A binder for this site on the AtuA-like ferredoxin-fold domain-containing protein from an unclassified Geomicrobium faces a chemically mixed surface. Its strands expose acidic and basic side chains alongside aromatic and aliphatic ones, and a short helix adjoins them. Covering such a surface means burying the hydrocarbon while leaving the polar groups with partners or access to water.

The target sequence was: MKTIRLHEVAHARAGDKGEDTTISVFLYDDTYYDQIVEQIGAEQVRAHFTGIASGVVECFLLPQLAAVHYVIRGTRKGGVAAALELDAHGKSLGWHLLQMHVKL

The starting nanobody (VHH) was: DVQLVESGGGLVQPGGSLRLSCAYSGSLNGDVIMDWYRQAPGKERELVAGILSLRGSSADSTNYADSVKGRFTISRDSAKNTVYLQMNSLKPEDTAVYYCNAEEISRRGTNNYWGQGTQVTVSS

In silico complex, binder last:
Amino acid sequence: MKTIRLHEVAHARAGDKGEDTTISVFLYDDTYYDQIVEQIGAEQVRAHFTGIASGVVECFLLPQLAAVHYVIRGTRKGGVAAALELDAHGKSLGWHLLQMHVKL
Amino acid sequence: DVQLVESGGGLVQPGGSLRLSCAYSGSLNGDVIMDWYRQAPGKERELVAGILSLRGSSADSTNYADSVKGRFTISRDSAKNTVYLQMNSLKPEDTAVYYCNAEEISRRGTNNYWGQGTQVTVSS
């Protein structure tokens, strides 16, 4: 088994859904799609965002796009606005998600 | 562009039922999440129910907030470009403005569309 960072096999796009943050993670190919998505479910993402966002995470599988879509319930002081300010010089909530580790 | 129009809200007694409709104009391409959100006065907008429709598939996946499971049912009629929320066993805490949302997802990005909302009031 090999541990990798998600950014090695995926890219991400962040967006807004009302007051919530959305993040779509797109794998470059679908070879290990099922194995990877099991490790980046709603609870794993919620835990990874501890201290940044405190809301519920919804997770949606989009297998035909080789993707996973998350809605992160944006509440509190550390939400989307704080993430956008941090991204002024190179980091975003999408990039933060891509720092997660997965075992292949 | 896509426009969403909610209808079916109103005043109902506790234990009653309402059916909300969300009609959309235009075409939604790609994978689509249709959601019902609600917002009570002084509270954050919260997810109530969602229905995921994968491009090229007739199968839908649904999800519900814990507070409405067993009481609310989301469904869609693709021929009518309409999503429904059947709300049964209504409680005063279900009082809110209900919003329809469509999120269209592709590798080129996401598009989000919101309706104007419909008021649901559950009161004796």

All structures and binding outcomes here were predicted by computation, and none was measured. Residues are numbered sequentially along each chain, without an antibody numbering scheme. Every swap was made in the nanobody, and each variant was compared with the template, meaning the best design up to that point.

## Variant 1: Positions 31 and 109

Asp31Asn + Gly109Ser was predicted to bind more weakly. In the template, Asp31 of CDR1 rested against target Leu62, while Gly109 of CDR3 grazed target Arg13. The swaps removed a negative charge and restricted a flexible backbone, but the variant could not be placed reliably on the target, and their effects could not be separated.

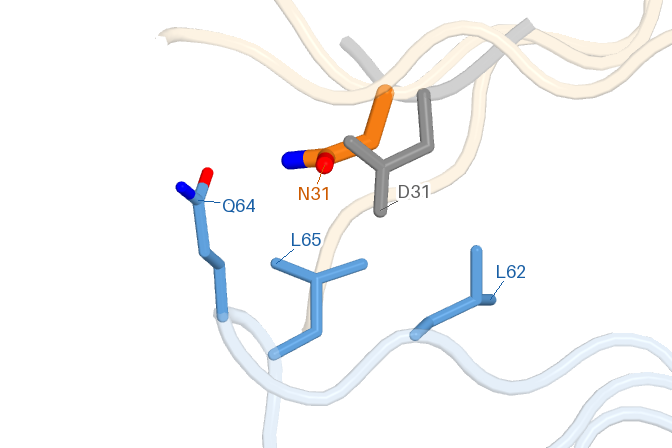
Asp31Asn near target Leu62, Gln64 and Leu65, with the old side chain gray, the new one orange and target residues blue. Dashes in these pictures mark polar contacts in a single prediction; the discussion ignores those that don't recur across predictions.

## Variant 2: Glycine at 106

Ser106Gly came out far behind in the prediction. This CDR3 serine had only brushed target Phe26 and Leu65, and the variant had no dependable binding geometry. Such light contacts did not explain the penalty, although glycine may have loosened the loop.

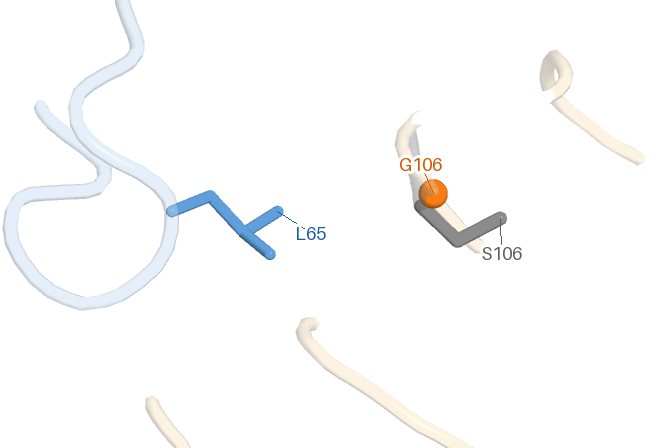
Ser106Gly beside target Leu65.

## Variant 3: Positions 107 and 112

The calculation strongly disfavored Arg107Ile + Asn112Gln. In CDR3, Arg107 had lain against target Phe26 and hydrogen-bonded to the backbone of target Leu65, whereas Asn112 skimmed target Asp16 and Lys17. Isoleucine lacks arginine's reach and side-chain donors, a plausible cost, but the placement was uncertain and neither swap was tested alone.

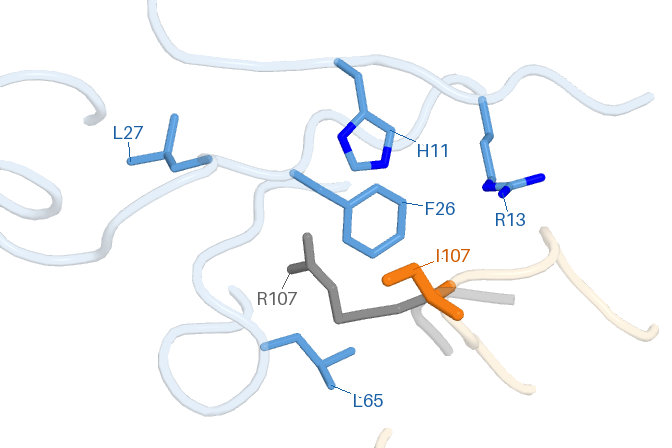
Arg107Ile among target His11, Arg13, Phe26, Leu27 and Leu65.

## Variant 4: Tryptophan at 31

Asp31Trp was expected to be a much weaker binder. A large nonpolar ring might seem a better neighbor than aspartate for target Leu62, yet no convincing complex emerged. The rigid indole may have been hard to accommodate there.

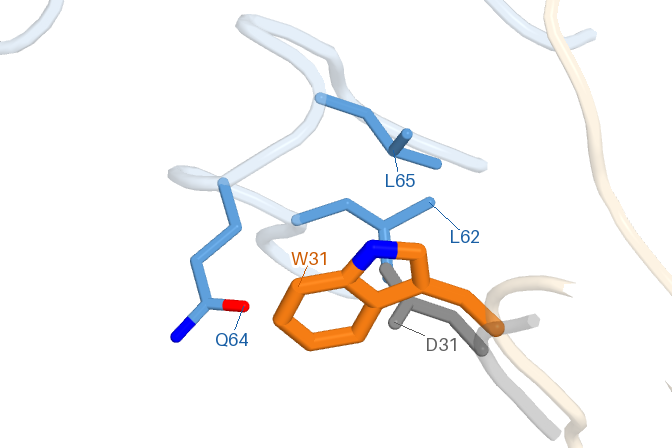
Asp31Trp near target Leu62, Gln64 and Leu65.

## Variant 5: Positions 109 and 110

Gly109Pro + Thr110Gly came out behind in the prediction, with its position on the target unresolved. Gly109 had made glancing contact with target Arg13, and Thr110 with target Ser24 and His69. Proline restricts the backbone and glycine frees it, so together they may have reshaped CDR3.

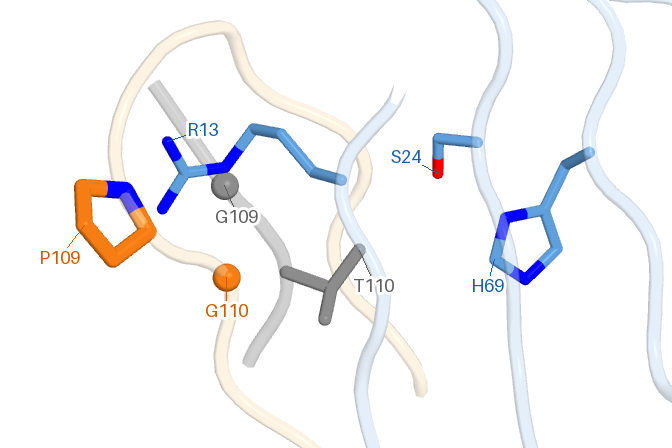
Gly109Pro + Thr110Gly laid onto the template's pose, with target Arg13, Ser24 and His69.

## Variant 6: Lysine at 106

Ser106Lys was predicted to bind far more weakly. A long, charged side chain replaced the small serine at the edge of target Phe26 and Leu65, and no trustworthy arrangement was found. Since both shrinking and enlarging this residue were costly, serine perhaps helped to maintain the loop's shape.

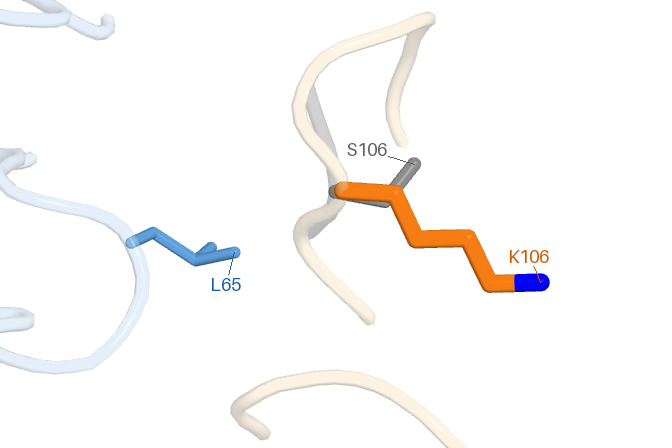
Ser106Lys beside target Leu65.

## Variant 7: Positions 107 and 110

Arg107Asp + Thr110Tyr was heavily disfavored by the calculation. Aspartate reversed the charge and shortened the side chain that had reached target Phe26 and Leu65. Tyrosine added bulk where threonine had lightly met target Ser24 and His69. Either could have been responsible, and the modelled complex was too uncertain to show new contacts.

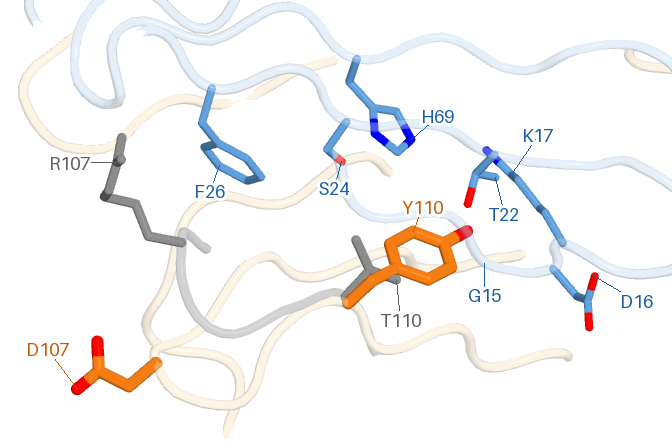
Arg107Asp + Thr110Tyr laid onto the template's pose, with target residues including Lys17, Ser24, Phe26 and His69.

## Variant 8: Positions 101 and 109

Asn101Ser + Gly109Ile came out roughly level in the prediction, leaving the starting design as the template. Serine preserved the hydrogen bond from CDR3 position 101 to target Lys17. The backbones of Ile109 and Ser106 now bonded to target Arg13, binder Asn63 met target Glu58, and binder Glu103 shifted its packing from target His69 to Lys17. These rearrangements brought no net advantage.

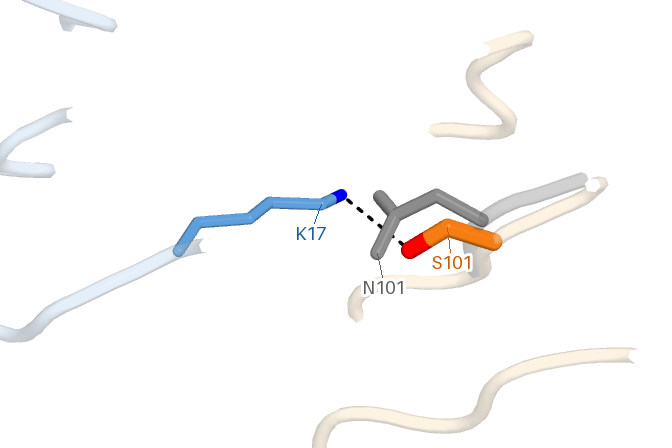
Asn101Ser beside target Lys17.

## Variant 9: Threonine at 33

With Ile33Thr, the nanobody was expected to be a far weaker binder. This CDR1 isoleucine had packed against target Phe60 and His69, and the variant had no well-defined docking position. Threonine keeps the branched shape but is smaller and more polar, which suggested that these rings needed a substantial hydrophobic partner.

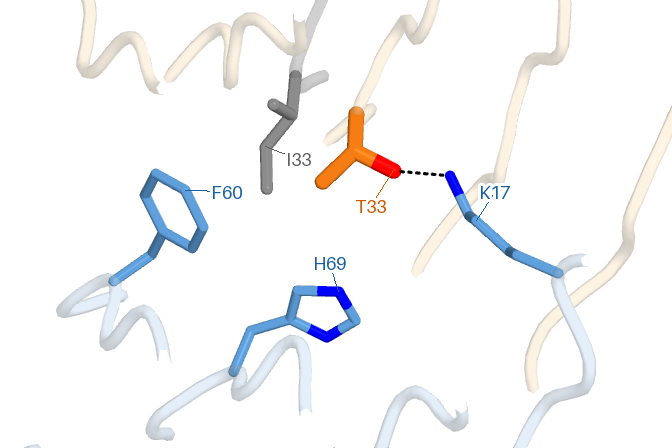
Ile33Thr with target Lys17, Phe60 and His69.

## Variant 10: Aspartate at 109

Gly109Asp was predicted to bind more tightly and became the template. Where glycine had grazed target Arg13, the aspartate's backbone formed a hydrogen bond to it. Binder Thr110 and the backbone of Ser106 also gained bonds to that arginine.

Ile109 had made a similar backbone bond without an overall gain, though alongside another swap. Aspartate may have added electrostatic attraction or settled the loop more effectively, but no salt bridge was seen.

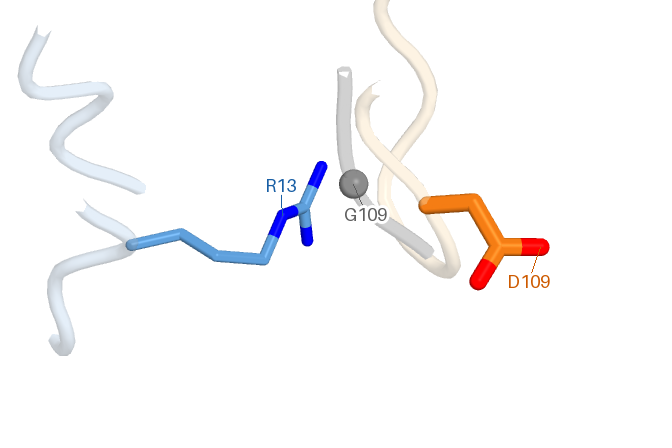
Gly109Asp beside target Arg13.

## Variant 11: Histidine at 112

The calculation disfavored Asn112His. Asparagine had lightly touched target Asp16 and Lys17, and histidine made equally slight contact with Asp16 and Thr22. Elsewhere, framework Asn63 lost a hydrogen bond to target Glu58. The ring thus added no firm interaction and may have nudged the nanobody out of position.

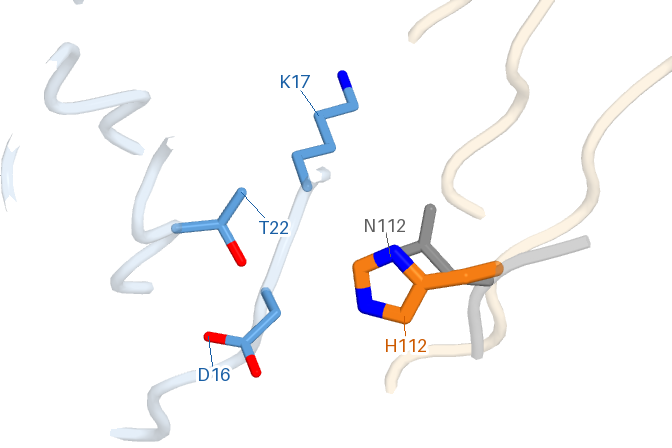
Asn112His near target Asp16, Lys17 and Thr22.

## Variant 12: Tyrosine at 31

Asp31Tyr came out ahead in the prediction and was carried forward. Aspartate had by now been packing against target Leu62 and Leu65. Tyrosine kept both, added Gln64 and hydrogen-bonded to the Gln64 backbone, while binder Leu54 moved from Leu62 to Gln64.

A ring probably suited the leucines better than a carboxylate did. Given the result with tryptophan, albeit on an earlier template, shape seemed to matter as well as hydrophobicity.

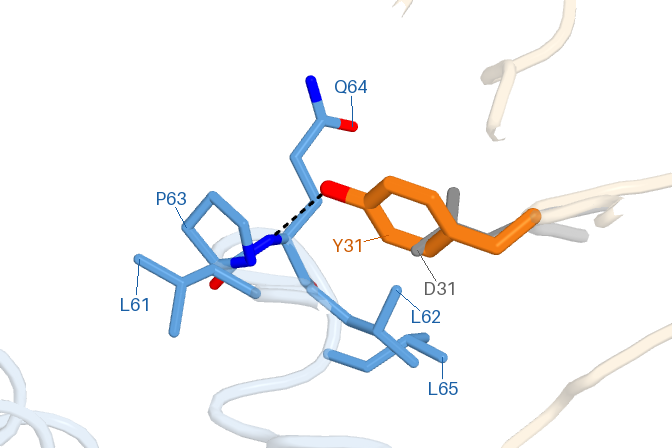
Asp31Tyr against target Leu61, Leu62, Pro63, Gln64 and Leu65.

## Variant 13: Positions 52 and 105

Leu52Asp + Ile105Leu was expected to be a much weaker binder. Leu52 of CDR2 had covered target Phe60 and Leu62, and Ile105 of CDR3 had covered Leu62 and His69. Both replacements lost Leu62 while keeping their other partner. Binder Leu54 returned from target Gln64 to Leu62, and Tyr31 gained a hydrogen bond to Gln64, evidently without compensating. Poorer packing and a charge against Phe60 were both plausible costs.

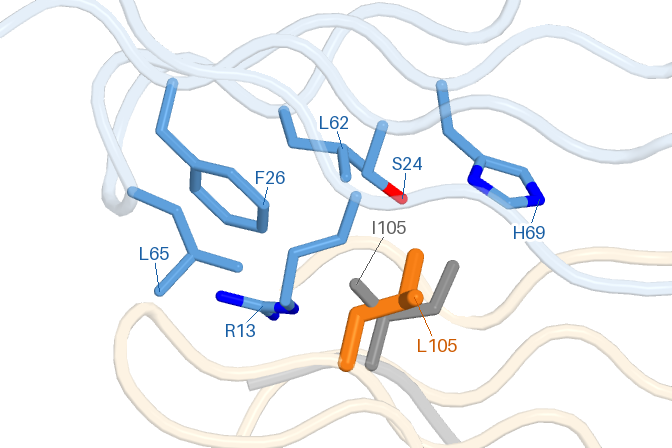
Ile105Leu among target residues including Phe26, Leu62, Leu65 and His69.

## Variant 14: Positions 31 and 58

Tyr31Ile + Ser58Tyr was favored by the calculation and became the template. Isoleucine retained packing on target Gln64 and Leu65 but gave up Leu62 and the backbone hydrogen bond. Neither serine nor tyrosine at CDR2 position 58 touched the target consistently.

Framework Leu47 moved from target Arg73 to Val57 and Glu58, binder Asn101 lost packing on target Lys17, and binder Asp35 drew near the like-charged target Glu58. These mixed changes did not explain the gain, and neither swap could be credited alone.

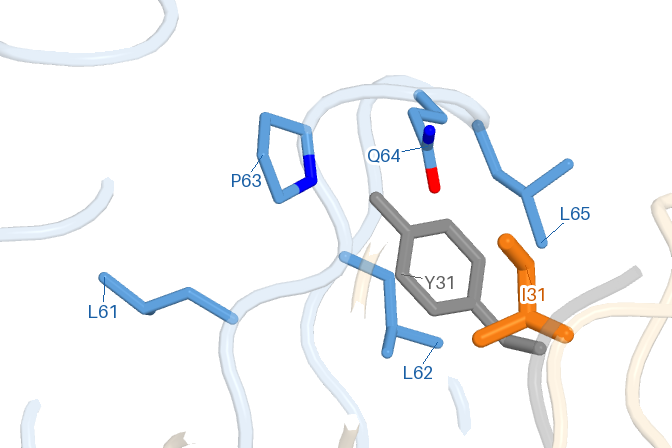
Tyr31Ile against target Leu61, Leu62, Pro63, Gln64 and Leu65.

## Variant 15: Positions 54 and 55

Leu54Tyr + Arg55Lys was predicted to bind more tightly, and both CDR2 swaps entered the template. Leucine had rested on target Pro63 and Gln64. Tyrosine kept Pro63 and hydrogen-bonded to the backbone of target Leu61, while binder Leu52 lost contact with Leu62. Lysine, like arginine, only brushed target Gln64. The new hydrogen bond offered a likely explanation, though the tyrosine was not tested separately.

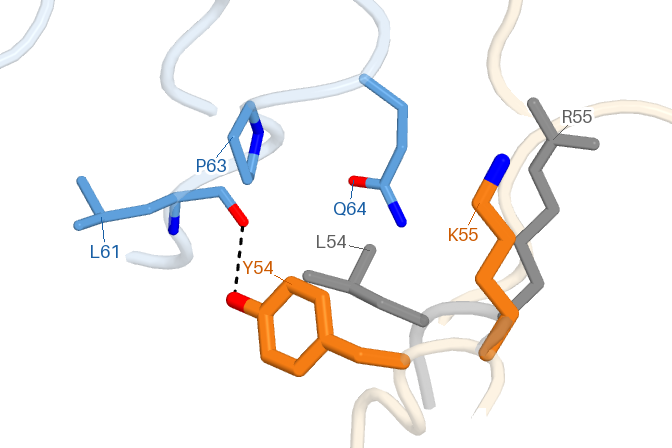
Leu54Tyr + Arg55Lys near target Leu61, Pro63 and Gln64.

## Variant 16: Valine at 50

Gly50Val came out behind in the prediction. This CDR2 glycine had skimmed target Glu58 and Phe60, and valine packed directly on Phe60. Binder Leu52 regained target Leu62, Tyr54 and Lys55 engaged target Gln64, and Asp35 withdrew from target Glu58.

However, framework Tyr37 lost its hydrogen bond to target Asp20, and framework Glu44 left target Glu19. The added bulk may have tilted the nanobody, improving CDR2 contacts at the framework's expense.

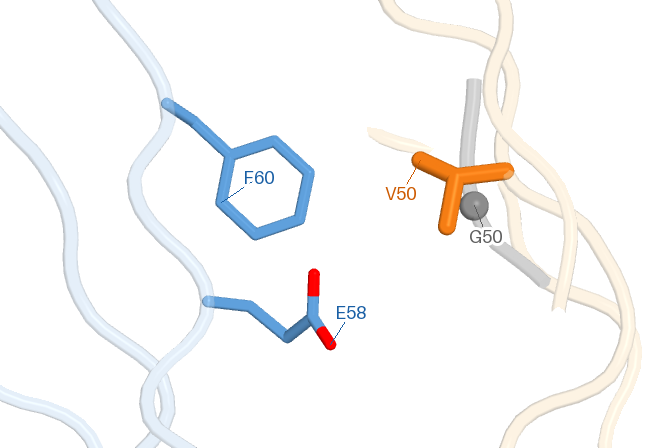
Gly50Val beside target Glu58 and Phe60.

## Variant 17: Positions 50 and 105

The calculation strongly disfavored Gly50Lys + Ile105Thr and gave no reliable complex. Lysine might have complemented target Glu58, but it needed room where glycine had needed almost none. Threonine reduced the hydrocarbon available to target Leu62 and His69. Either could have caused the loss.

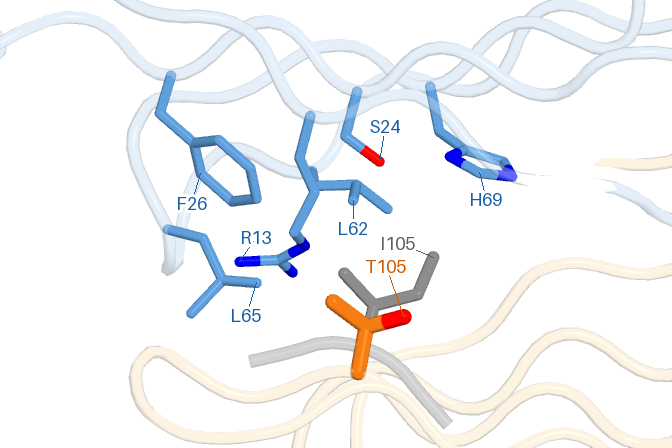
Ile105Thr laid onto the template's pose, with target residues including Phe26, Leu62, Leu65 and His69.

## The resulting design

The best design overall was variant 15, which differed from the start by Asp31Ile + Leu54Tyr + Arg55Lys + Ser58Tyr + Gly109Asp. It was expected to be a far stronger binder than the starting nanobody, and its interface was modelled with confidence.

Its sequence was: DVQLVESGGGLVQPGGSLRLSCAYSGSLNGIVIMDWYRQAPGKERELVAGILSYKGSYADSTNYADSVKGRFTISRDSAKNTVYLQMNSLKPEDTAVYYCNAEEISRRDTNNYWGQGTQVTVSS

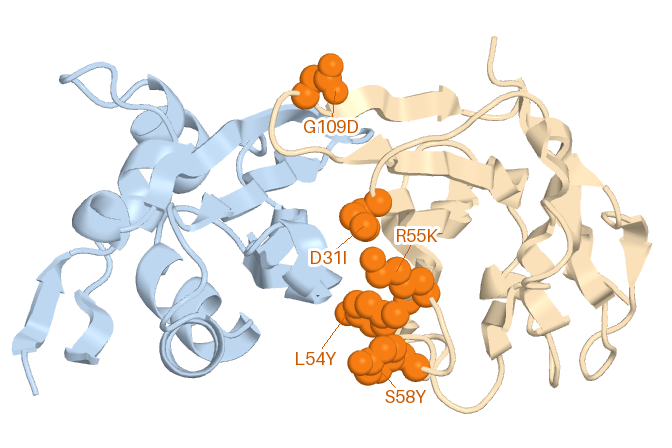
The whole final complex, with the target pale blue, the binder pale orange and side chains that differ from the start as orange spheres.

## What the target asks of a binder

The predictions favored hydrophobic cover for target Phe60, Leu62 and His69, supplied by binder Ile33, Leu52 and Ile105. Ile33 had the most direct support, since the other two were changed only in pairs. At the target's helix, they favored tyrosine or isoleucine at binder position 31, and a Tyr54 that combined packing with a hydrogen bond to the adjoining backbone.

The favored design also met the target's basic residues with polar partners. With aspartate at 109, the backbone of binder residues 106 to 109 joined Thr110 in bonding to target Arg13, while Arg107 reached target Phe26 and Leu65. Binder Asp35 and Glu103 formed salt bridges with target Lys17, flanked by Tyr37 and Trp114, although these four were never varied.

The calculations argued against tryptophan at 31, threonine at 33, histidine at 112, and replacing Ser106 or Gly50. Less conclusively, they discouraged removing Arg107 or putting polar side chains at 52 and 105. Overall, they favored added contacts that left the hydrophobic packing, the CDR3 hydrogen bonds and the framework's footing largely intact.